# Reshaping a nanobody against ribosomal protein eL31

We begin with a nanobody of 117 residues that has no reliably predicted way of sitting on its target, the large ribosomal subunit protein eL31 from Thermococcus gammatolerans. Every structure and binding effect here is inferred by computation rather than observed.

The target: MPIEPGQEVIFVVPIRKIKKRVPRWKRAPRAAKFVREWIARHAKAEEVKLEPAVNEKLWERGAEKPPNKLRVKVVVEVVDGKRVAKVSLA

The starting nanobody: QLQLVESGGGLVQAGGSLRLSCTASGSIRHAGWFRQGPGKEREFVAVIPWSGGGTYYVDSVKGRFTISRDNAKNTLYLQMNSLKSEDTAVYYCAAEDAEARPRRMYWGKGTRVTVSS

Backbone model:
Amino acid sequence: MPIEPGQEVIFVVPIRKIKKRVPRWKRAPRAAKFVREWIARHAKAEEVKLEPAVNEKLWERGAEKPPNKLRVKVVVEVVDGKRVAKVSLA
Amino acid sequence: QLQLVESGGGLVQAGGSLRLSCTASGSIRHAGWFRQGPGKEREFVAVIPWSGGGTYYVDSVKGRFTISRDNAKNTLYLQMNSLKSEDTAVYYCAAEDAEARPRRMYWGKGTRVTVSS
């Protein structure tokens, strides 16, 4: 069932998947890109807005140690005819 | 309790250059720059391991920005060339303390960069 505008949905983003292909010191920045792309696909969103706390969580333990997974709350809004996913920590 | 102090922000014309500095109070494992533009999320810009070797940049700044370090001064730099209006943001220095347990990132207060068209 597609996310209705205004509906809150919980996702668990499997960040661990990037670790085999990314040098350790690049992992947090690549994790942030992965989260954005993953949410866009699974929420059918044209734009993804990560709240600051999400990025801070990905970097909390430095560049090499993003979490293996991230539980997020996603709300999709329609802005100027586009589906925009607003993402916060769950 | 790693403390980070940024400087070097200001107003600059599009196409111009600025150099940001960040002085740290302790030992660093990795350090980097982030930025937050008006109405935007905080985004990664660049990272450098303190031991040297490589650098990594977000695609939008490759070829224009250079991250570097001076271990003797315990200082991180960001040389920003060919600036564009979309580079307007508060720029934050961030670093992983080499000795902190558990591992964690520390953040500076930020320095504002405004690129006028």
């Amino acid at each position: 069932m597609p996310i209705e505008p205004g509906q809150e949905v919980i996702f668990v983003v499997p960040i661990r998947k990037i670790k085999k292909r990314v040098p350790r010191w690049k992992r947090a920045p690549r994790a942030a890109k992965f989260v954005r792309e993953w949410i866009a696909r699974h929420a059918k969103a044209e734009e993804v807005k990560l709240e600051p706390a999400v990025n801070e969580k990905l970097w909390e333990r430095g560049a090499e140690k993003p979490p293996n997974k991230l539980r997020v709350k996603v709300v999709v809004e329609v802005v100027d005819g586009k589906r925009v996913a607003k993402v916060s920590l769950a | 309790q790693l403390q980070l102090v940024e400087s070097g922000g200001g107003l600059v014309q599009a196409g111009g250059s600025l150099r940001l500095s960040c002085t740290a109070s302790g030992s660093i494992r990795h350090a980097g720059w982030f930025r937050q533009g008006p109405g935007k999320e905080r985004e990664f810009v660049a990272v450098i391991p303190w031991s040297g070797g490589g650098t990594y940049y977000v695609d939008s700044v490759k070829g224009r920005f250079t991250i570097s370090r001076d271990n003797a001064k315990n200082t991180l730099y960001l040389q920003m060339n060919s600036l564009k209006s979309e580079d307007t943001a508060v720029y934050y220095c961030a670093a992983e303390d080499a000795e902190a347990r558990p591992r964690r990132m520390y953040w500076g207060k930020g320095t504002r960069v405004t690129v006028s068209s």

We number each chain sequentially, without an antibody numbering scheme. Each mutant is made from the working design, meaning the best so far, and compared with it.

## 1. Position 105

We first swap M to H at position 105, in the nanobody's third binding loop, CDR3, and the predicted grip is no tighter or looser. A polar ring replaces a flexible hydrophobic chain, but neither version docks convincingly.

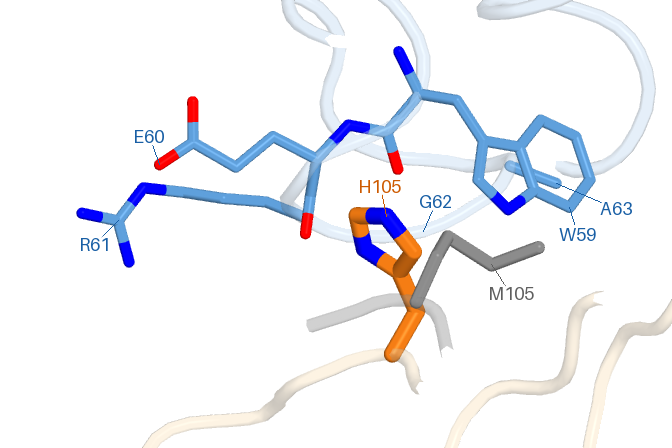
M to H at position 105, with the old side chain gray, the new one orange, and target residues W59 to A63 blue. Here and below, any dashes link polar atoms that lie close in one sampled model; the description keeps to bonds found in a majority of the models.

## 2. Position 49

Swapping P to W at position 49, in CDR2, brings no change in predicted engagement. Even with a large aromatic ring on offer, the nanobody finds no definite seat.

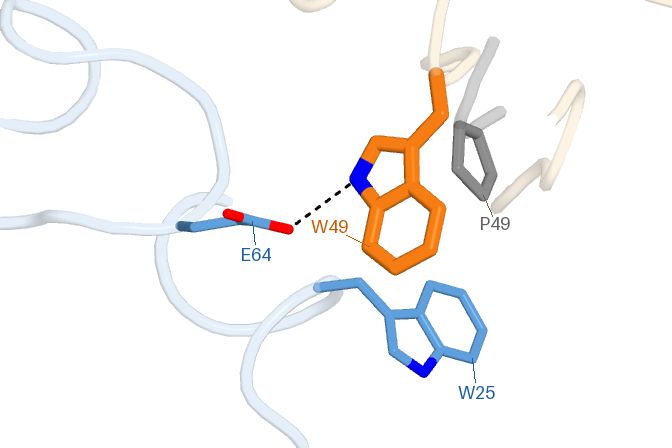
P to W at position 49, with target W25 and E64.

## 3. Position 104

For this binder, R to N at position 104 is predicted to be neutral. CDR3 loses a positive charge, and its placement stays uncertain.

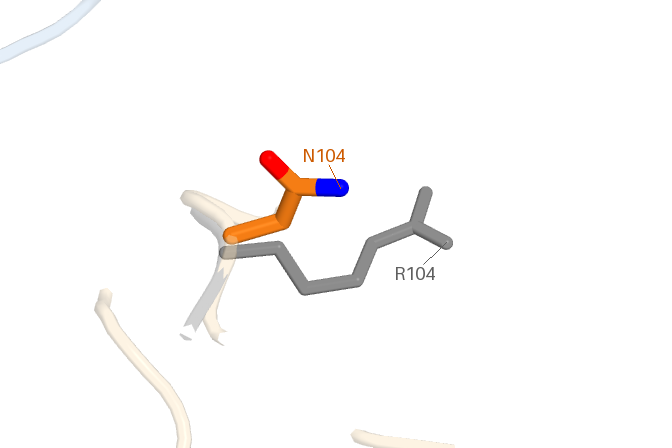
R to N at position 104, with the old binder laid onto the new pose and no target residue near enough to draw.

## 4. Position 99

With E to L at position 99, modelled binding resembles that of the working design. Trading a CDR3 acid for a hydrophobic side chain yields no contacts we can trust.

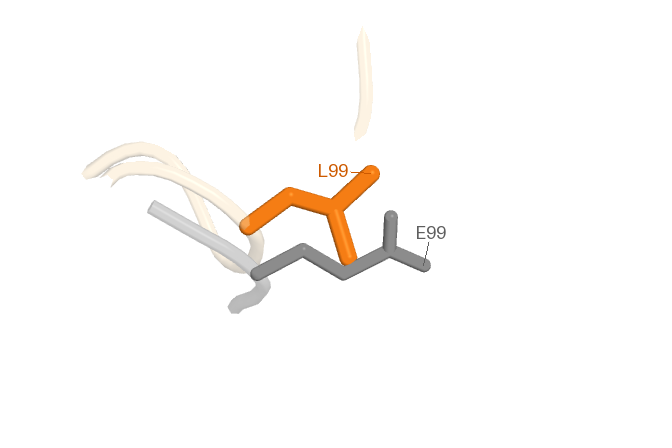
E to L at position 99, with no target residue close enough to show.

## 5. Positions 55, 104 and 105

Together, T to I at position 55, R to D at position 104 and M to F at position 105 leave the predicted hold as it was. CDR2 loses a hydroxyl while CDR3 reverses a charge and gains a ring, yet docking remains unresolved.

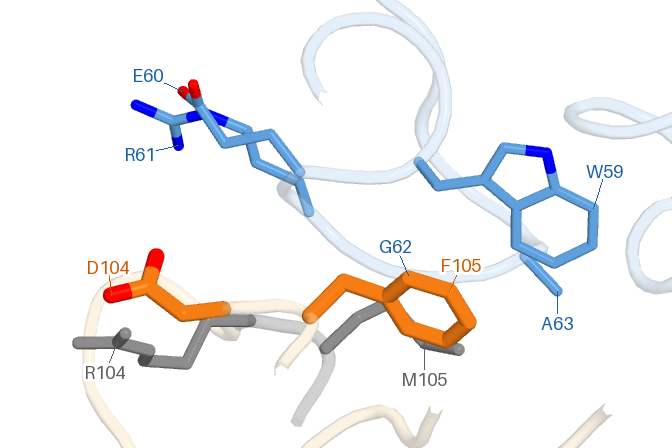
M to F at position 105 and R to D at position 104, with target W59 to A63.

## 6. Positions 55, 56 and 105

Now take T to M at position 55, Y to D at position 56 and M to H at position 105: computed binding moves neither up nor down. Just past CDR2, an acid replaces an aromatic ring, but we have no dependable interface in which to interpret it.

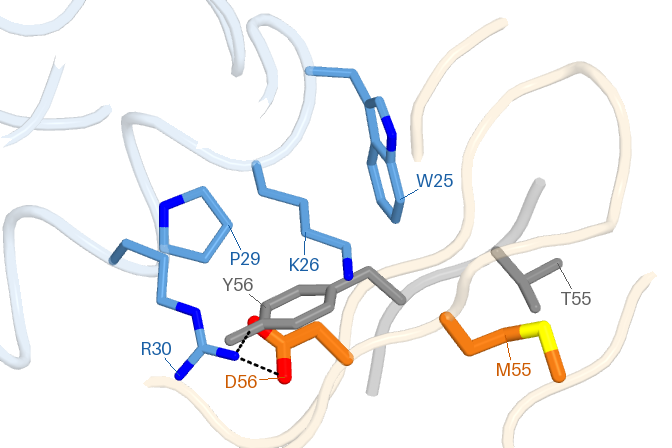
Y to D at position 56 and T to M at position 55, with target W25, K26, P29 and R30.

## 7. Position 49

With P to M at position 49, the expected grip is just as poor as before. A flexible chain here settles the nanobody no better than tryptophan does.

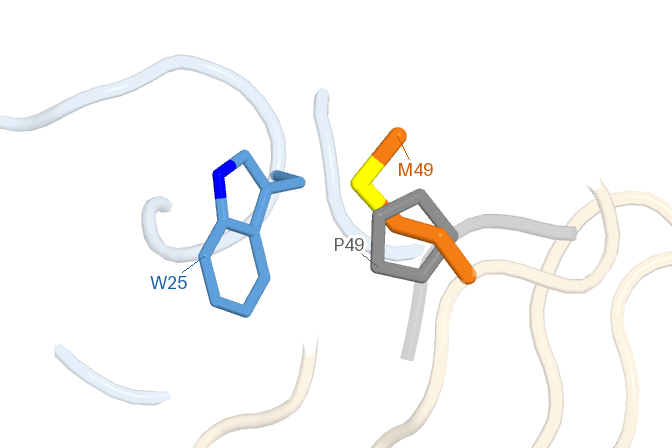
P to M at position 49, with target W25.

## 8. Positions 47, 56 and 105

The outcome of V to F at position 47, Y to Q at position 56 and M to T at position 105 is no change in predicted engagement. One flank of CDR2 gains a ring, the other loses one, and CDR3 becomes more polar, without a clear binding mode emerging.

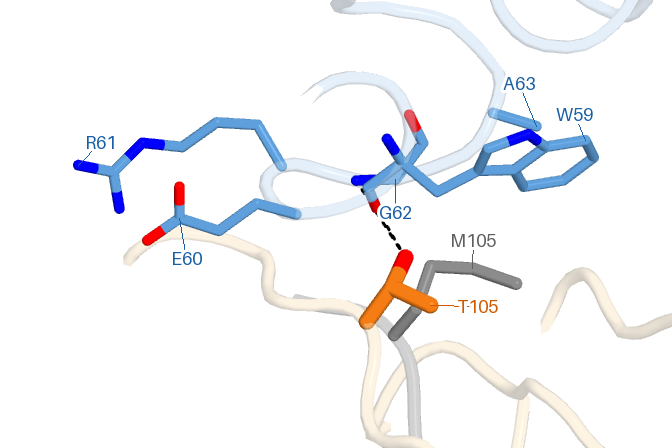
M to T at position 105, with target W59 to A63.

## 9. Position 105

M to V at position 105 neither helps nor hinders modelled binding. The side chain becomes shorter and branched, and the nanobody's orientation is still in doubt.

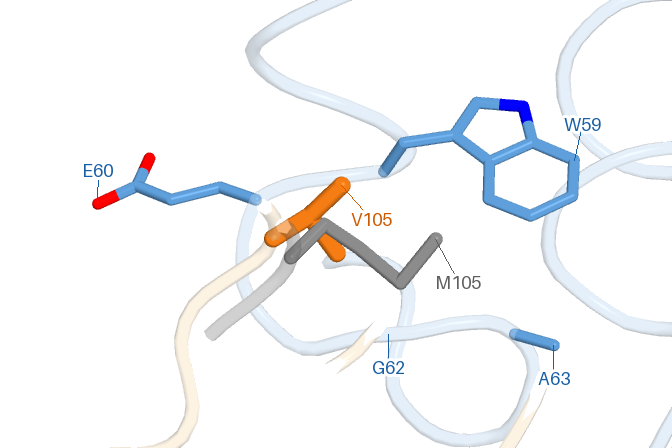
M to V at position 105, with target W59, E60, G62 and A63.

## 10. Positions 96, 103 and 105

With E to H at position 96, R to K at position 103 and M to V at position 105, predicted binding is on a par with the working design's. CDR3 sheds an acid and keeps a positive charge at 103, but no credible interface appears.

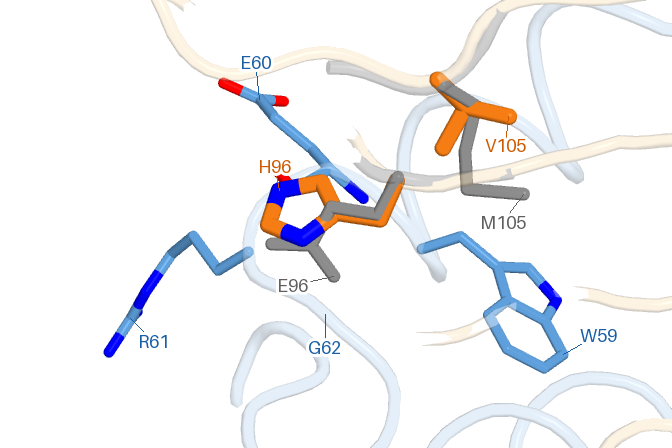
E to H at position 96 and M to V at position 105, with target W59 to G62 and the old binder laid onto the new pose.

## 11. Positions 49, 56 and 96

Combining P to Y at position 49, Y to E at position 56 and E to W at position 96 leaves the computed hold unchanged. Redistributing rings and charge does not anchor the nanobody, so our working design is still the starting sequence.

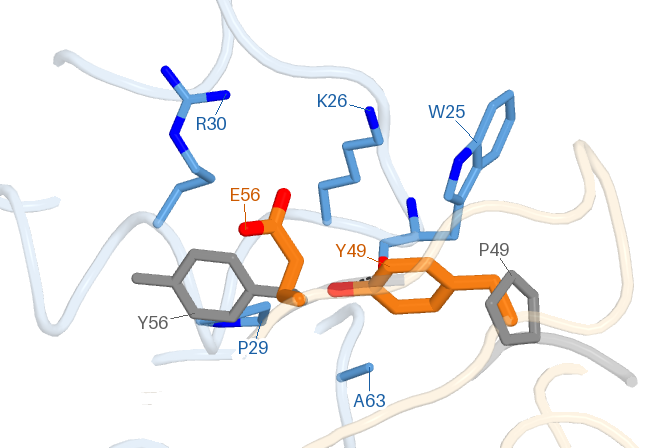
Y to E at position 56 and P to Y at position 49, with target W25, K26, P29, R30 and A63 and the old binder laid onto the new pose.

## 12. Position 30

Next is H to N at position 30, in CDR1, and predicted binding moves sharply upward. Where the histidine version has no trustworthy placement, N30 rests against target W25 and A63 and hydrogen bonds to target E64.

Asparagine's compact amide is a good hydrogen bond donor for a carboxylate, which may help seat the loop. Histidine can donate too, so that bond alone does not explain the size of the gain. We carry N30 forward.

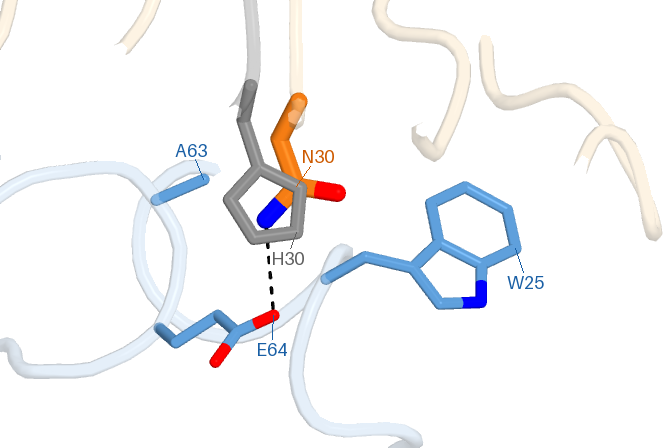
H to N at position 30, with target W25, A63 and E64.

## 13. Positions 30, 50 and 53

With N to H at position 30, W to G at position 50 and G to R at position 53, the predicted grip is tighter than before. The restored H30 keeps asparagine's contacts with target W25 and A63 and its hydrogen bond to E64, and also lies against E64. In CDR2, position 50 has no lasting target contact before or after, while R53 grazes target W25 where glycine had no steady partner.

Notice that this mutant differs from the start only at positions 50 and 53. Histidine is evidently acceptable once those two change, perhaps because they alter the shape or flexibility of CDR2. Their sparse contacts do not explain the gain, and we cannot credit a single swap. All three enter the working design.

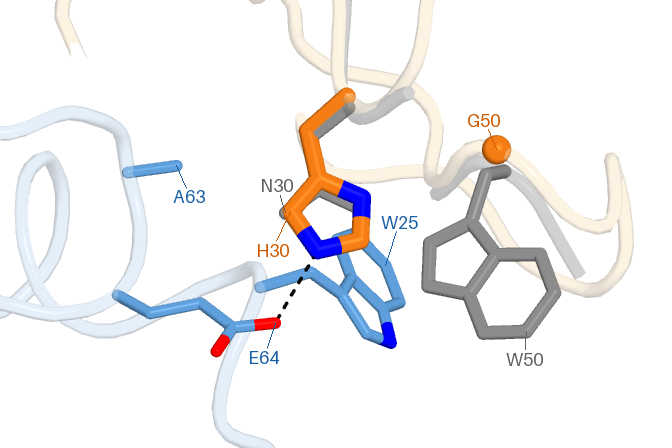
N to H at position 30 and W to G at position 50, with target W25, A63 and E64.

## 14. Position 104

Swapping R to G at position 104 brings a loss of predicted engagement. Both residues only skim target E60, R61 and G62, so the local contacts offer no explanation. Glycine may make CDR3 too flexible.

Elsewhere, binder E41 meets target K49, binder R42 forms a salt bridge with target E56, and binder V47 reaches target W59. These additions do not make a better design, and we keep R104.

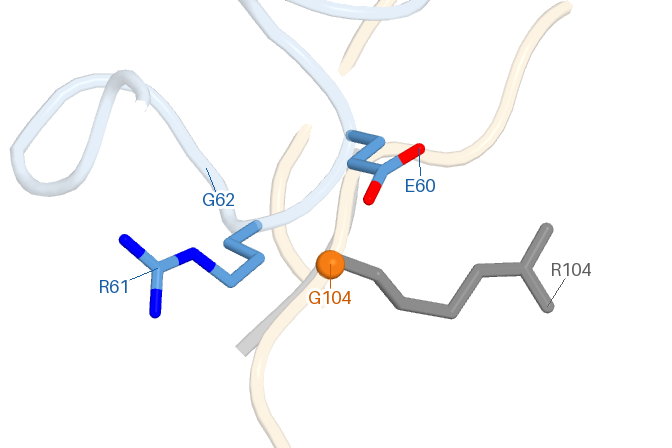
R to G at position 104, with target E60, R61 and G62.

## 15. Position 49

On the present working design, P to W at position 49 is predicted to hinder binding severely. Proline sits against target W25, whereas with tryptophan the nanobody can no longer be placed reliably.

The small, rigid proline ring plausibly fits against W25 and shapes CDR2 in a way the bulky indole cannot. The same swap makes no difference in mutant 2, presumably because there is no settled interface there to lose. P49 stays.

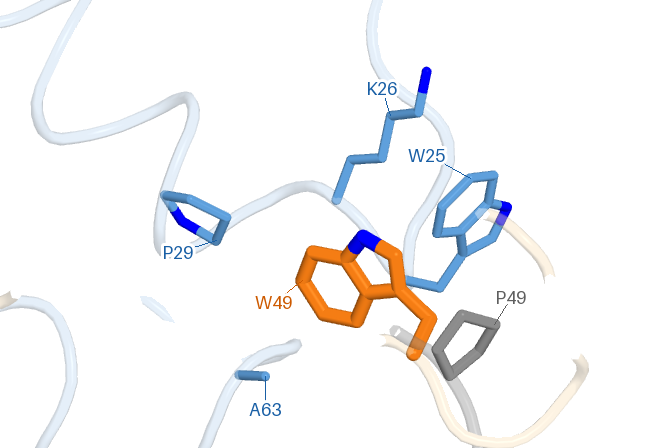
P to W at position 49, with target W25, K26, P29 and A63.

## 16. Position 47

With V to L at position 47, modelled binding surpasses that of the working design. From its place just before CDR2, valine contacts target W25. Leucine keeps that contact and extends to target P29 and W59.

Those target residues present largely nonpolar ring surfaces, and leucine's extra reach probably fills the space among them better. We carry L47 forward.

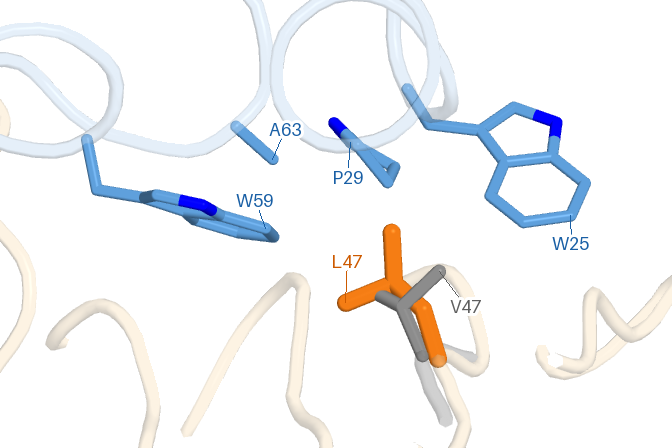
V to L at position 47, with target W25, P29, W59 and A63.

## 17. Position 29

R to Y at position 29 leaves the predicted hold looser. This CDR1 arginine forms a salt bridge with target E64, which tyrosine merely brushes. A neutral ring cannot replace the charge pairing, and that is the likely cost. Binder E41 gains contacts with target K49, L50 and E51 without making up the difference, so we retain R29.

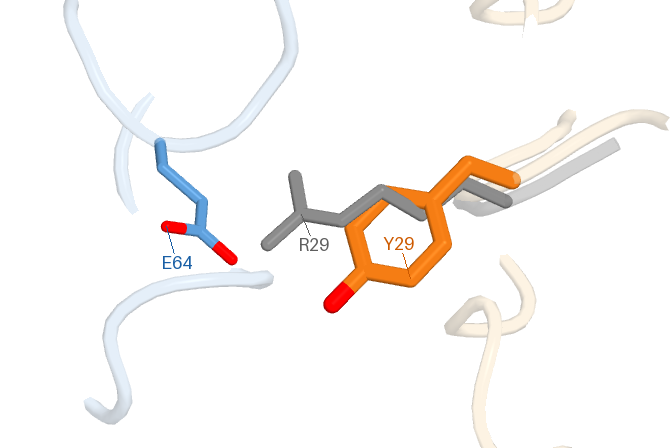
R to Y at position 29, with target E64.

## 18. Position 103

For R to E at position 103, computed binding stays about level. Arginine makes only glancing contact with target E60, R61 and G62, while glutamate forms a salt bridge with target K65. One possible reading is that the new pairing barely repays the cost of taking both charges partly out of water. The working design keeps R103.

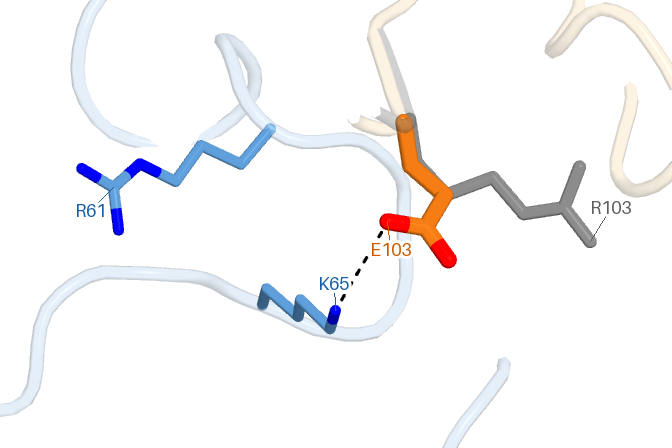
R to E at position 103, with target R61 and K65.

## 19. Position 105

With M to N at position 105, the predicted grip is far looser. Methionine nestles against target W59 and G62. Asparagine instead lies against target E60, and their backbones share a hydrogen bond. Binder E41 also picks up target K49 and L50, and binder R42 gains a backbone hydrogen bond with target N55.

The likely problem is that a short, polar amide cannot cover W59 as methionine does. The earlier swaps here tell us little about this, since those mutants never dock clearly. We keep M105.

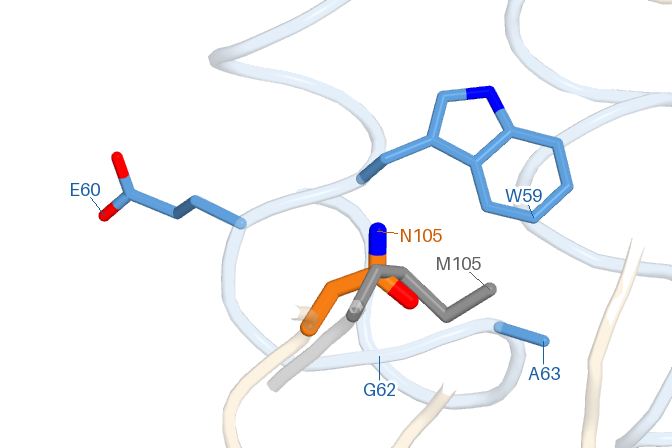
M to N at position 105, with target W59, E60, G62 and A63.

## What this target wants

The best design overall is mutant 16: QLQLVESGGGLVQAGGSLRLSCTASGSIRHAGWFRQGPGKEREFVALIPGSGRGTYYVDSVKGRFTISRDNAKNTLYLQMNSLKSEDTAVYYCAAEDAEARPRRMYWGKGTRVTVSS

Its predicted binding is far better than the start's, and its interface is modelled with confidence. It carries V to L at position 47, W to G at position 50 and G to R at position 53, with position 30 back at histidine.

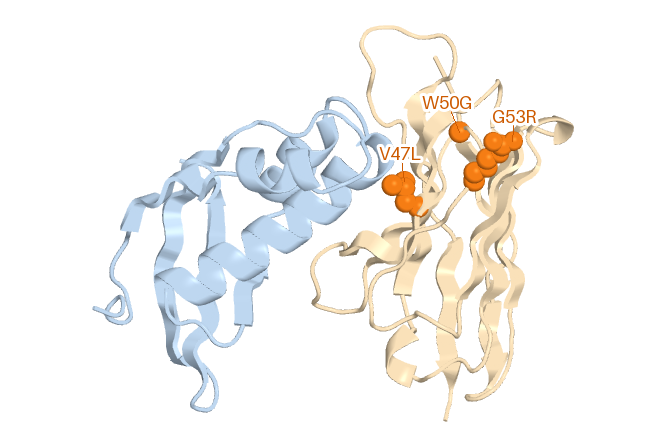
The whole final complex, with the target pale blue, the binder pale orange and the side chains that differ from the start as orange spheres.

The predictions favor hydrophobic cover for target W25, P29 and W59. Leucine at binder position 47 spans that patch, a compact proline at 49 meets W25, and methionine at 105 covers W59 and G62. The binder's aromatic residues join in, although none is tested alone: F34 on target W59, F44 on P29 and W59, and Y56 on W25, K26, P29 and R30.

Beside this patch, the predictions favor polar partners for target E64: a positive charge at binder position 29 and a hydrogen bonding side chain at 30. Asparagine serves there with the original CDR2, and histidine does when binder G50 and R53 are present together. Binder E96 adds contact with target G62 and a hydrogen bond to the backbone of A63.

The swaps to avoid, by these predictions, are bulky tryptophan at 49, polar asparagine at 105, neutral tyrosine at 29 and glycine at 104. New contacts through binder E41 and R42 appear in several weaker mutants, so the predictions favor preserving the fit around the target's tryptophans and E64 over collecting contacts elsewhere.